# Mutating a nanobody against a YolD-like protein

The target is a YolD-like family protein from Bacillota, possibly a single domain of it: MKEEDRGMKKWAPYKSLIEQGAALNKLRYQKNKIEKPKISNERAEEINSILSFYDNETLAIKYFKDGYLYWIEGKLDKIDPLFKCLEINKHTIAFKDIIEVIKK

The starting binder is a 120-residue nanobody (VHH): EVQLAESGGGLVEPGGSLRLSCAASGRSIRGLVLGWGRQAPGKQRELVATIDVLGTTYYVDSVKGRFTISRDNAKNTVYLQMNSLKPEDTAVYYCNASRLILGGPGDESWGQGTQVTVSS

Co-folded model of the target and the binder:
Amino acid sequence: MKEEDRGMKKWAPYKSLIEQGAALNKLRYQKNKIEKPKISNERAEEINSILSFYDNETLAIKYFKDGYLYWIEGKLDKIDPLFKCLEINKHTIAFKDIIEVIKK
Amino acid sequence: EVQLAESGGGLVEPGGSLRLSCAASGRSIRGLVLGWGRQAPGKQRELVATIDVLGTTYYVDSVKGRFTISRDNAKNTVYLQMNSLKPEDTAVYYCNASRLILGGPGDESWGQGTQVTVSS
Repeated sequence: MKEEDRGMKKWAPYKSLIEQGAALNKLRYQKNKIEKPKISNERAEEINSILSFYDNETLAIKYFKDGYLYWIEGKLDKIDPLFKCLEINKHTIAFKDIIEVIKK
Repeated sequence: EVQLAESGGGLVEPGGSLRLSCAASGRSIRGLVLGWGRQAPGKQRELVATIDVLGTTYYVDSVKGRFTISRDNAKNTVYLQMNSLKPEDTAVYYCNASRLILGGPGDESWGQGTQVTVSS
């Protein structure tokens, strides 16, 4: 506990440290964001082949969300070319955010 | 690169029918997802029907049961049969060809559009 504020900011020594910790975590989250990776034409062709001819395989999908990359695994519940998205394990992922798809 | 040319638009009374055609050239449509979009005055263009590589069709709710998309890969052509037309279907209709995953600018193409007007 390190703040010079007193009880009138009344939460200030303790709340200020908690607020400083939360602010630092938010700054790290924002600072560590990356731009959405571009995918090669070869990777785009591979993903298009897997999705266009999907036959109930288990997939691992790498996708971009708000500056970060994630993996999710499962069978597709829905492929929607009209709205350009898919659904996997109750997550909806836009086609534009897909970075990699692996058949399991 | 695929080039798309729409035809079949026109003026029709409510409850009427039109059949839109889209001739593709430059490459085969066999590997592409095909669709029809429309743009009403003052609105953004929206896809209303698609047909995938395997022939599975998808429709927005507002046209489901009234519109039928089909493809003829041998003629390199996609169609939209529009039945039970309503005034709210009035728009410029555009043919679309794309892949599911767009790796670059040439992965989606739109035609020039054909006007459909539904009015009494």

Residues are numbered sequentially along each chain, without an antibody scheme. The site includes a helical stretch of the target, from A44 to F53, and a nearby loop carrying P81 and L82. The binder's CDR3 meets the helix through R99, L100 and I101, while its CDR2 rests on target F53, P81 and L82.

All structures here are computed, and every verdict on binding is drawn from them, with nothing measured. Each candidate is compared with the parent sequence, the best design up to that point.

## Candidate 1: R99L

What happens when leucine replaces the binder's arginine at CDR3 position 99?

R99L is predicted to be strongly deleterious. R99 forms a salt bridge with target E45 and lies against target N48, whereas the mutant cannot be placed reliably on the target. Leucine is shorter and uncharged, so the lost charge pair is a likely cause.

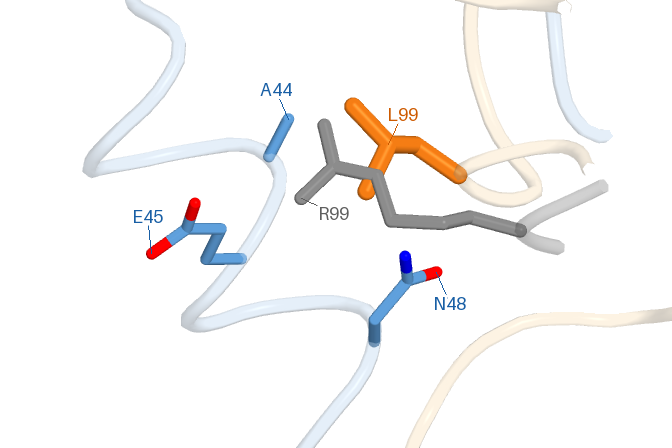
R99L near target A44, E45 and N48, with the old side chain in gray, the new one in orange and target residues in blue. Dashes in these pictures mark polar contacts in a single prediction; the text follows the consensus of the predictions, so the two can differ.

## Candidate 2: Y58I/R99Y

How does the binder fare with Y58I in CDR2 and R99Y in CDR3?

The pair comes out far behind in the prediction, with no trustworthy complex. The parent's Y58 covers target P81 and L82, and its R99 pairs with target E45. Isoleucine removes an aromatic ring and tyrosine removes a charge, but this candidate cannot separate the two effects.

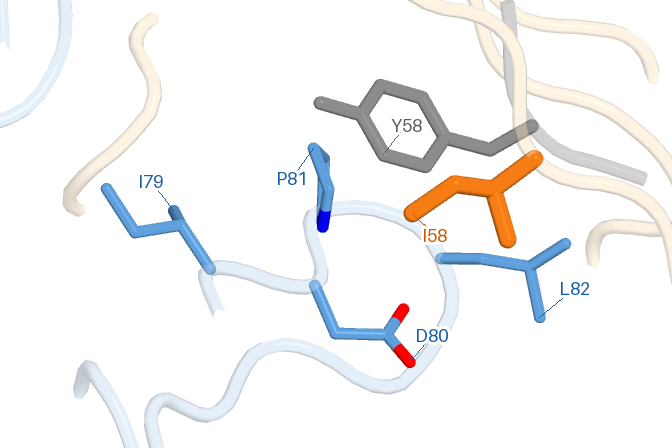
Y58I beside target I79, D80, P81 and L82.

## Candidate 3: L54Y

What does tyrosine do in place of leucine at CDR2 position 54?

L54Y is much less likely to bind, by the model. L54 rests against target F53, and the mutant has no dependable pose. A broad, rigid ring may fit poorly here, though no modelled contact confirms that.

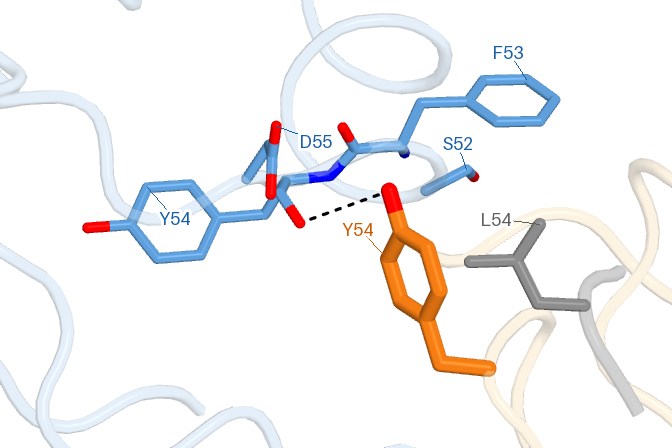
L54Y beside target S52, F53, Y54 and D55.

## Candidate 4: Y58T/S98G

What follows from shortening two side chains, with Y58T in CDR2 and S98G in CDR3?

Together they are expected to hurt badly, and the complex becomes uncertain. Y58 packs against target P81 and L82, while binder S98 only grazes target K84. Threonine offers less surface and glycine may loosen CDR3, but neither can be singled out.

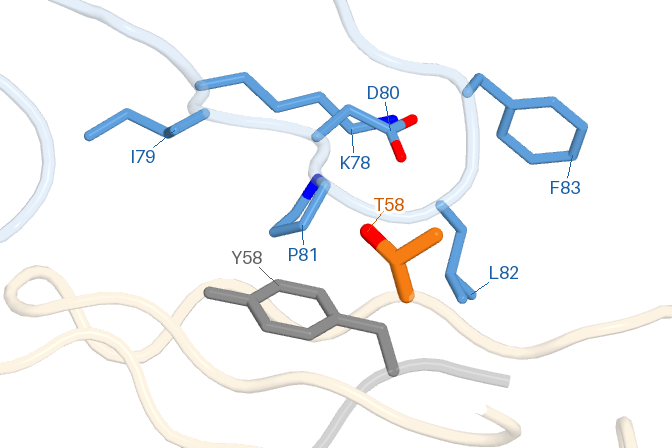
Y58T near the target stretch from K78 to F83.

## Candidate 5: E108Y

How does exchanging glutamate for tyrosine at CDR3 position 108 turn out?

E108Y is expected to reduce affinity sharply, and no convincing pose emerges. E108 makes only marginal contact with target K84, so the contacts do not explain so large a loss. The glutamate may attract that lysine from a distance or support the shape of CDR3.

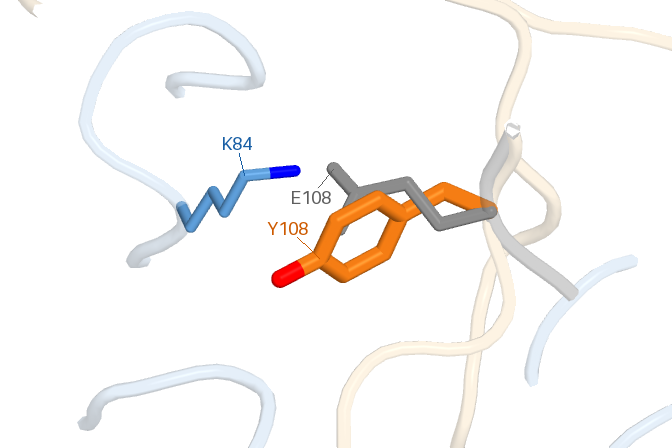
E108Y near target K84, with the variant laid onto the earlier design's pose.

## Candidate 6: R99Y

What does R99Y do on its own?

It is predicted to be highly deleterious, again leaving the binder without a reliable placement. Tyrosine can donate a hydrogen bond but cannot reproduce the salt bridge to target E45. This mutation is enough to account for candidate 2, leaving the effect of Y58I unknown.

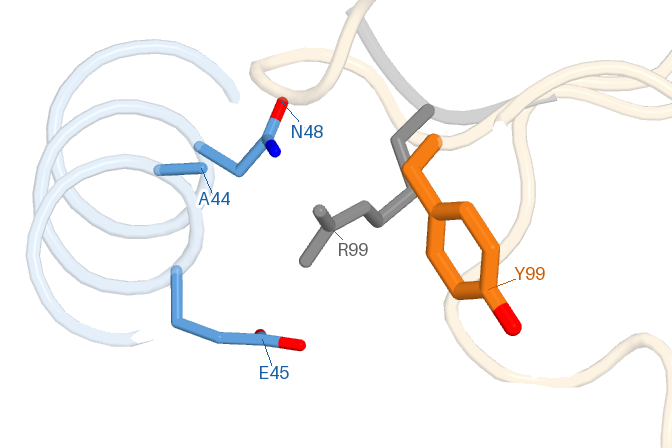
R99Y near target A44, E45 and N48, with the variant laid onto the earlier design's pose.

## Candidate 7: G103Y

What happens when the glycine at CDR3 position 103 becomes tyrosine?

G103Y is expected to enhance affinity. Glycine merely brushes target N41 and A44, whereas tyrosine packs against target I39 and A44. Covering this nonpolar patch apparently outweighs the packing lost elsewhere, between binder L100 and target S52 and between binder I101 and target I47 and N48. This candidate becomes the parent sequence.

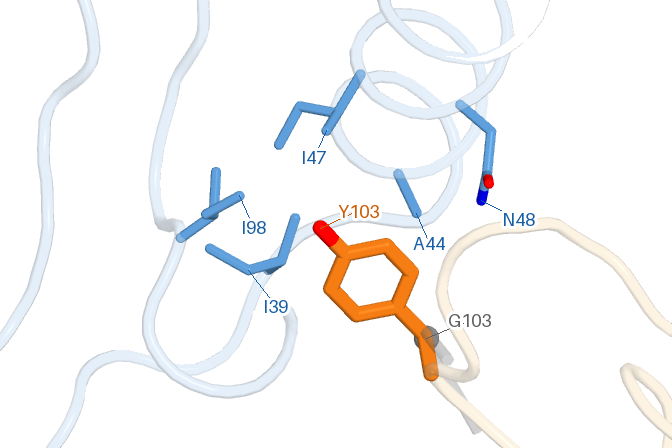
G103Y among target I39, A44, I47, N48 and I98.

## Candidate 8: Y103T

How does threonine compare with tyrosine at that position?

Y103T comes out behind in the prediction. Threonine keeps contact with target I39 and forms a hydrogen bond to target N41, but gives up target A44. Binder I101 also regains its packing on target I47 and N48. These gains seem to be worth less than the broad surface of the ring, and Y103 stays.

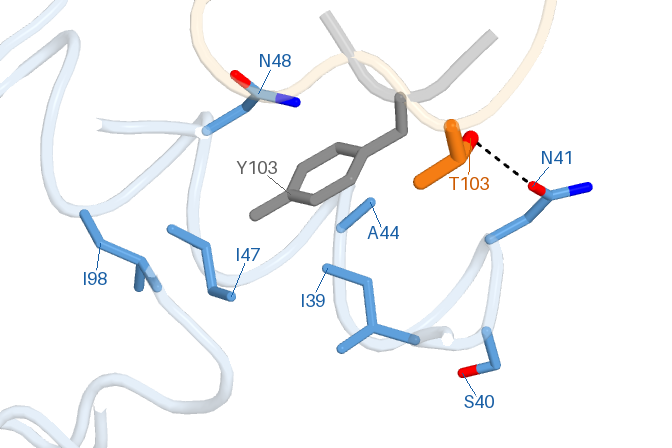
Y103T near target I39, S40, N41, A44, I47, N48 and I98.

## Candidate 9: R99H

What is the effect of histidine at CDR3 position 99?

By the model, R99H is far less likely to bind, and its position on the target is unresolved. Histidine is shorter than arginine and mostly uncharged at neutral pH. Taken with leucine and tyrosine, it suggests that reaching target E45 takes a long, positive side chain.

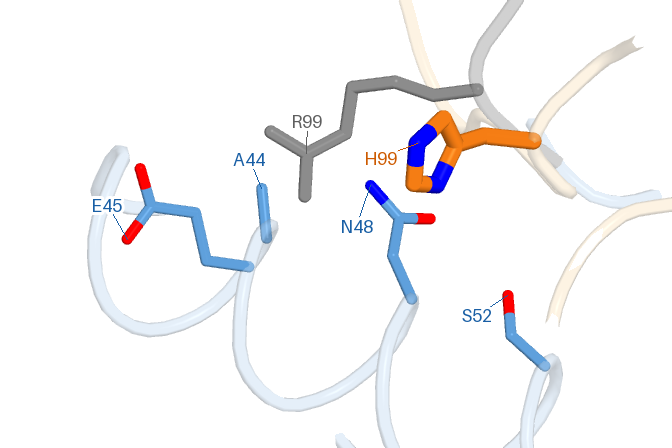
R99H near target A44, E45, N48 and S52.

## Candidate 10: L54K/L102I

How do L54K in CDR2 and L102I in CDR3 perform together?

The pair is predicted to be beneficial. In the current parent, L54 only skims target S52, F53 and Y54. Lysine packs against target F53 and forms a hydrogen bond to the backbone of target Y54, which suits a flexible chain with a polar tip. Binder residue 102 just grazes target K84 both before and after.

The contacts point toward K54, but neither mutation is tested alone. Both enter the parent sequence.

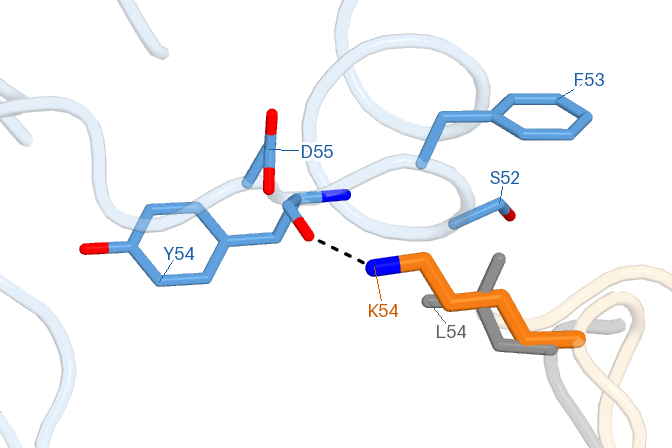
L54K beside target S52, F53, Y54 and D55.

## Candidate 11: T50G

What comes of removing the side chain at CDR2 position 50?

T50G is predicted to be neutral. T50 packs against target L82, which glycine hardly reaches, and binder framework residue V60 loses its contact with L82 too. This packing therefore appears to contribute little. The parent keeps T50.

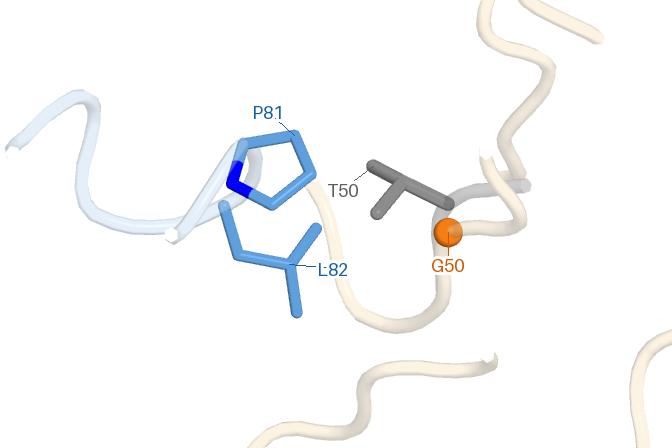
T50G beside target P81 and L82.

## Candidate 12: I101L

Does it matter whether CDR3 position 101 holds isoleucine or leucine?

I101L comes out about level in the prediction. Both residues hydrogen-bond through their backbone to target N48 and touch target F95. Leucine adds packing against target I47, N48, L51 and I98, and binder Y103 gains a hydrogen bond to the backbone of target I98. The contacts do not explain why these additions bring no gain. I101 is retained.

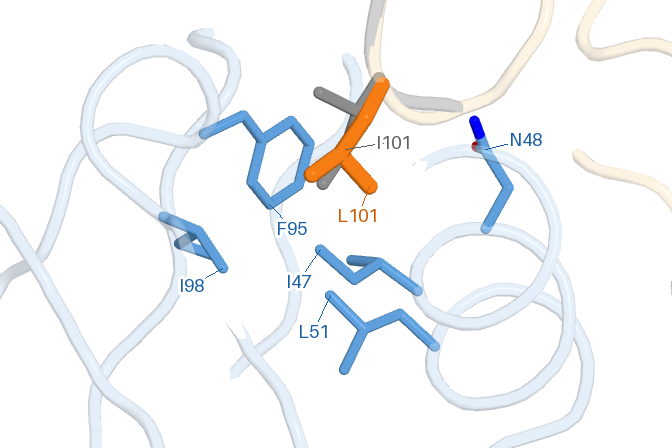
I101L among target I47, N48, L51, F95 and I98.

## Candidate 13: T50I

What does isoleucine do at CDR2 position 50?

T50I is expected to make little difference. Isoleucine touches target P81 as well as L82, but binder Y58 loses its contact with L82. With glycine also neutral, this position seems tolerant of both smaller and larger side chains. The parent sequence is unchanged.

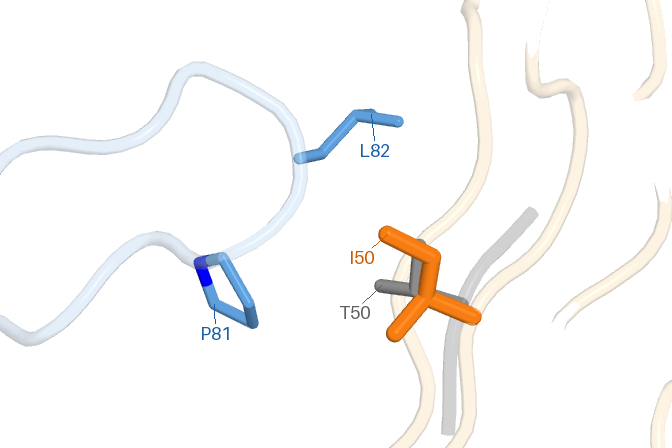
T50I beside target P81 and L82.

## Candidate 14: L100K/Y103F

What results from combining L100K and Y103F in CDR3?

The combination is expected to hurt severely, and it yields no credible complex. L100 sits among target L51, I79, P81 and F95, with its backbone hydrogen-bonded to target N48, while Y103 covers target I39 and A44. Putting a charge into L100's hydrophobic pocket is the likelier problem, since phenylalanine keeps the ring at 103. Without either single mutant, that remains an inference.

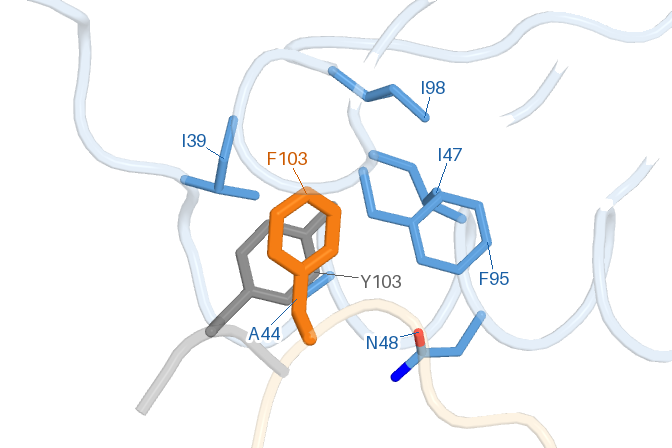
Y103F among target I39, A44, I47, N48, F95 and I98.

## Candidate 15: Y103L

How does leucine fare at CDR3 position 103?

Y103L is less likely to bind, by the model. Like tyrosine, leucine touches target I39 and A44. Binder I101 recovers its packing on target I47 and N48, but binder L100 loses target I79. The larger, flat ring may cover the patch better or seat the loop more favorably.

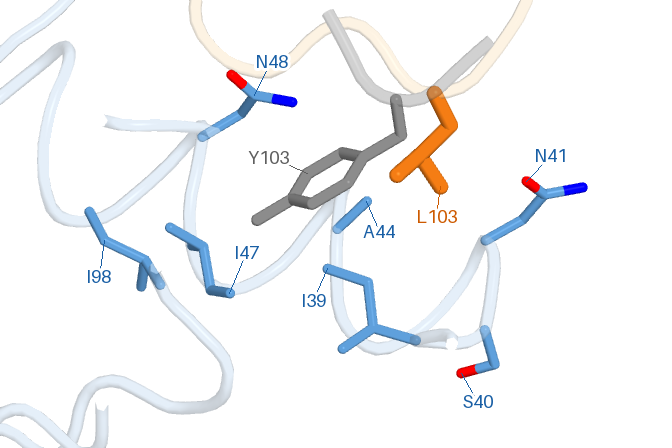
Y103L near target I39, S40, N41, A44, I47, N48 and I98.

## Candidate 16: Y103V

What about valine at the same position?

Y103V is expected to reduce affinity. Valine still reaches target I39 and A44, and binder I101 gains target I47, N48 and L51, while binder L100 again loses target I79. As with threonine and leucine, extra packing by I101 does not appear to compensate for the missing tyrosine, which stays in the parent.

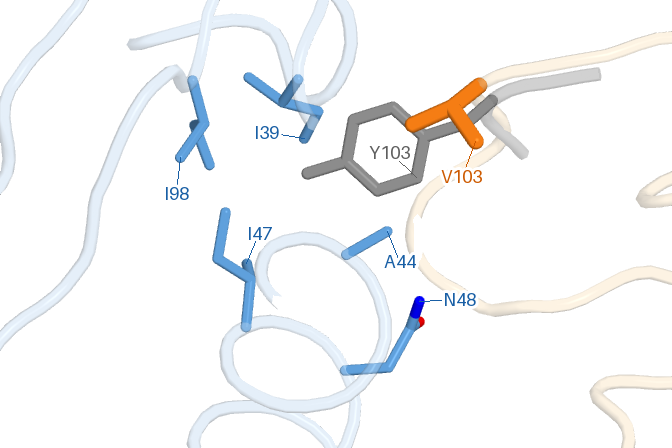
Y103V among target I39, A44, I47, N48 and I98.

## Candidate 17: Y58T

What does Y58T in CDR2 do alone, in the current parent sequence?

Y58T is expected to help. Tyrosine packs against target P81 and L82, whereas threonine keeps only L82 and binder T50 picks up P81. Binder L100 loses its backbone hydrogen bond to target N48. The smaller side chain may let CDR2 settle against the target loop, though the contacts offer no clear explanation. The mutation is carried forward.

Candidate 4 contains the same mutation, so its poor prediction may reflect S98G or the different parent sequence.

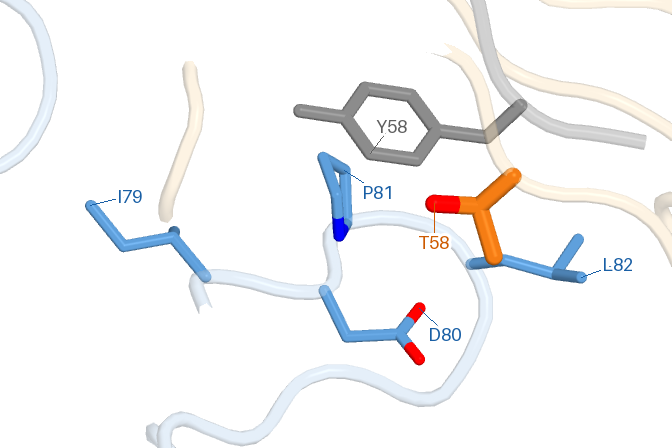
Y58T beside target I79, D80, P81 and L82.

## The resulting design

Candidate 17, carrying L54K/Y58T/L102I/G103Y, is the best overall. It comes out far ahead of the starting nanobody in the prediction, with a confidently modelled interface.

Its sequence is: EVQLAESGGGLVEPGGSLRLSCAASGRSIRGLVLGWGRQAPGKQRELVATIDVKGTTTYVDSVKGRFTISRDNAKNTVYLQMNSLKPEDTAVYYCNASRLIIYGPGDESWGQGTQVTVSS

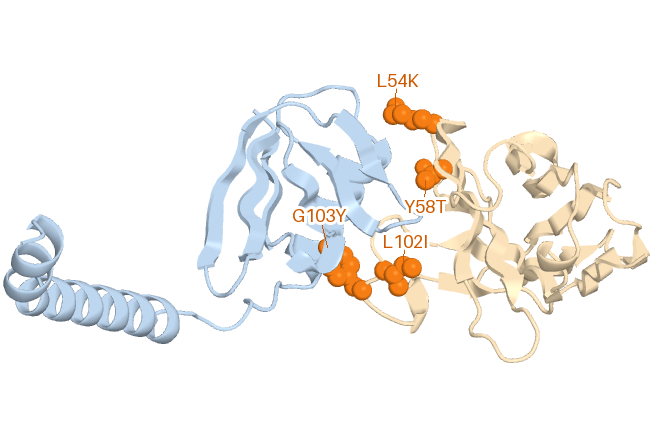
The whole final complex, with the target in pale blue, the binder in pale orange and the side chains that differ from the start as orange spheres.

## What this target wants from a binder

The predictions favor an interface carried by CDR3. Binder position 99 calls for arginine, which pairs with target E45. Position 100 appears to need a hydrophobic side chain such as leucine, set among target L51, I79, P81 and F95. Position 101 accepts isoleucine or leucine, with its backbone hydrogen-bonded to target N48. At position 103, tyrosine over target I39 and A44 is preferred to glycine, threonine, leucine or valine.

The second contact area is target P81 and L82, surrounded by binder V33, L47, T50, T58 and V60. Position 50 is permissive, and threonine is favored over tyrosine at 58 in the final context. Binder V53 covers target F53. Lysine at binder position 54 is favored together with I102, although it is not among the final model's main contacts.

The predictions argue against leucine, tyrosine or histidine at 99, and against tyrosine at 54 or 108. L100K and S98G also warrant caution, though each is tested only alongside another mutation.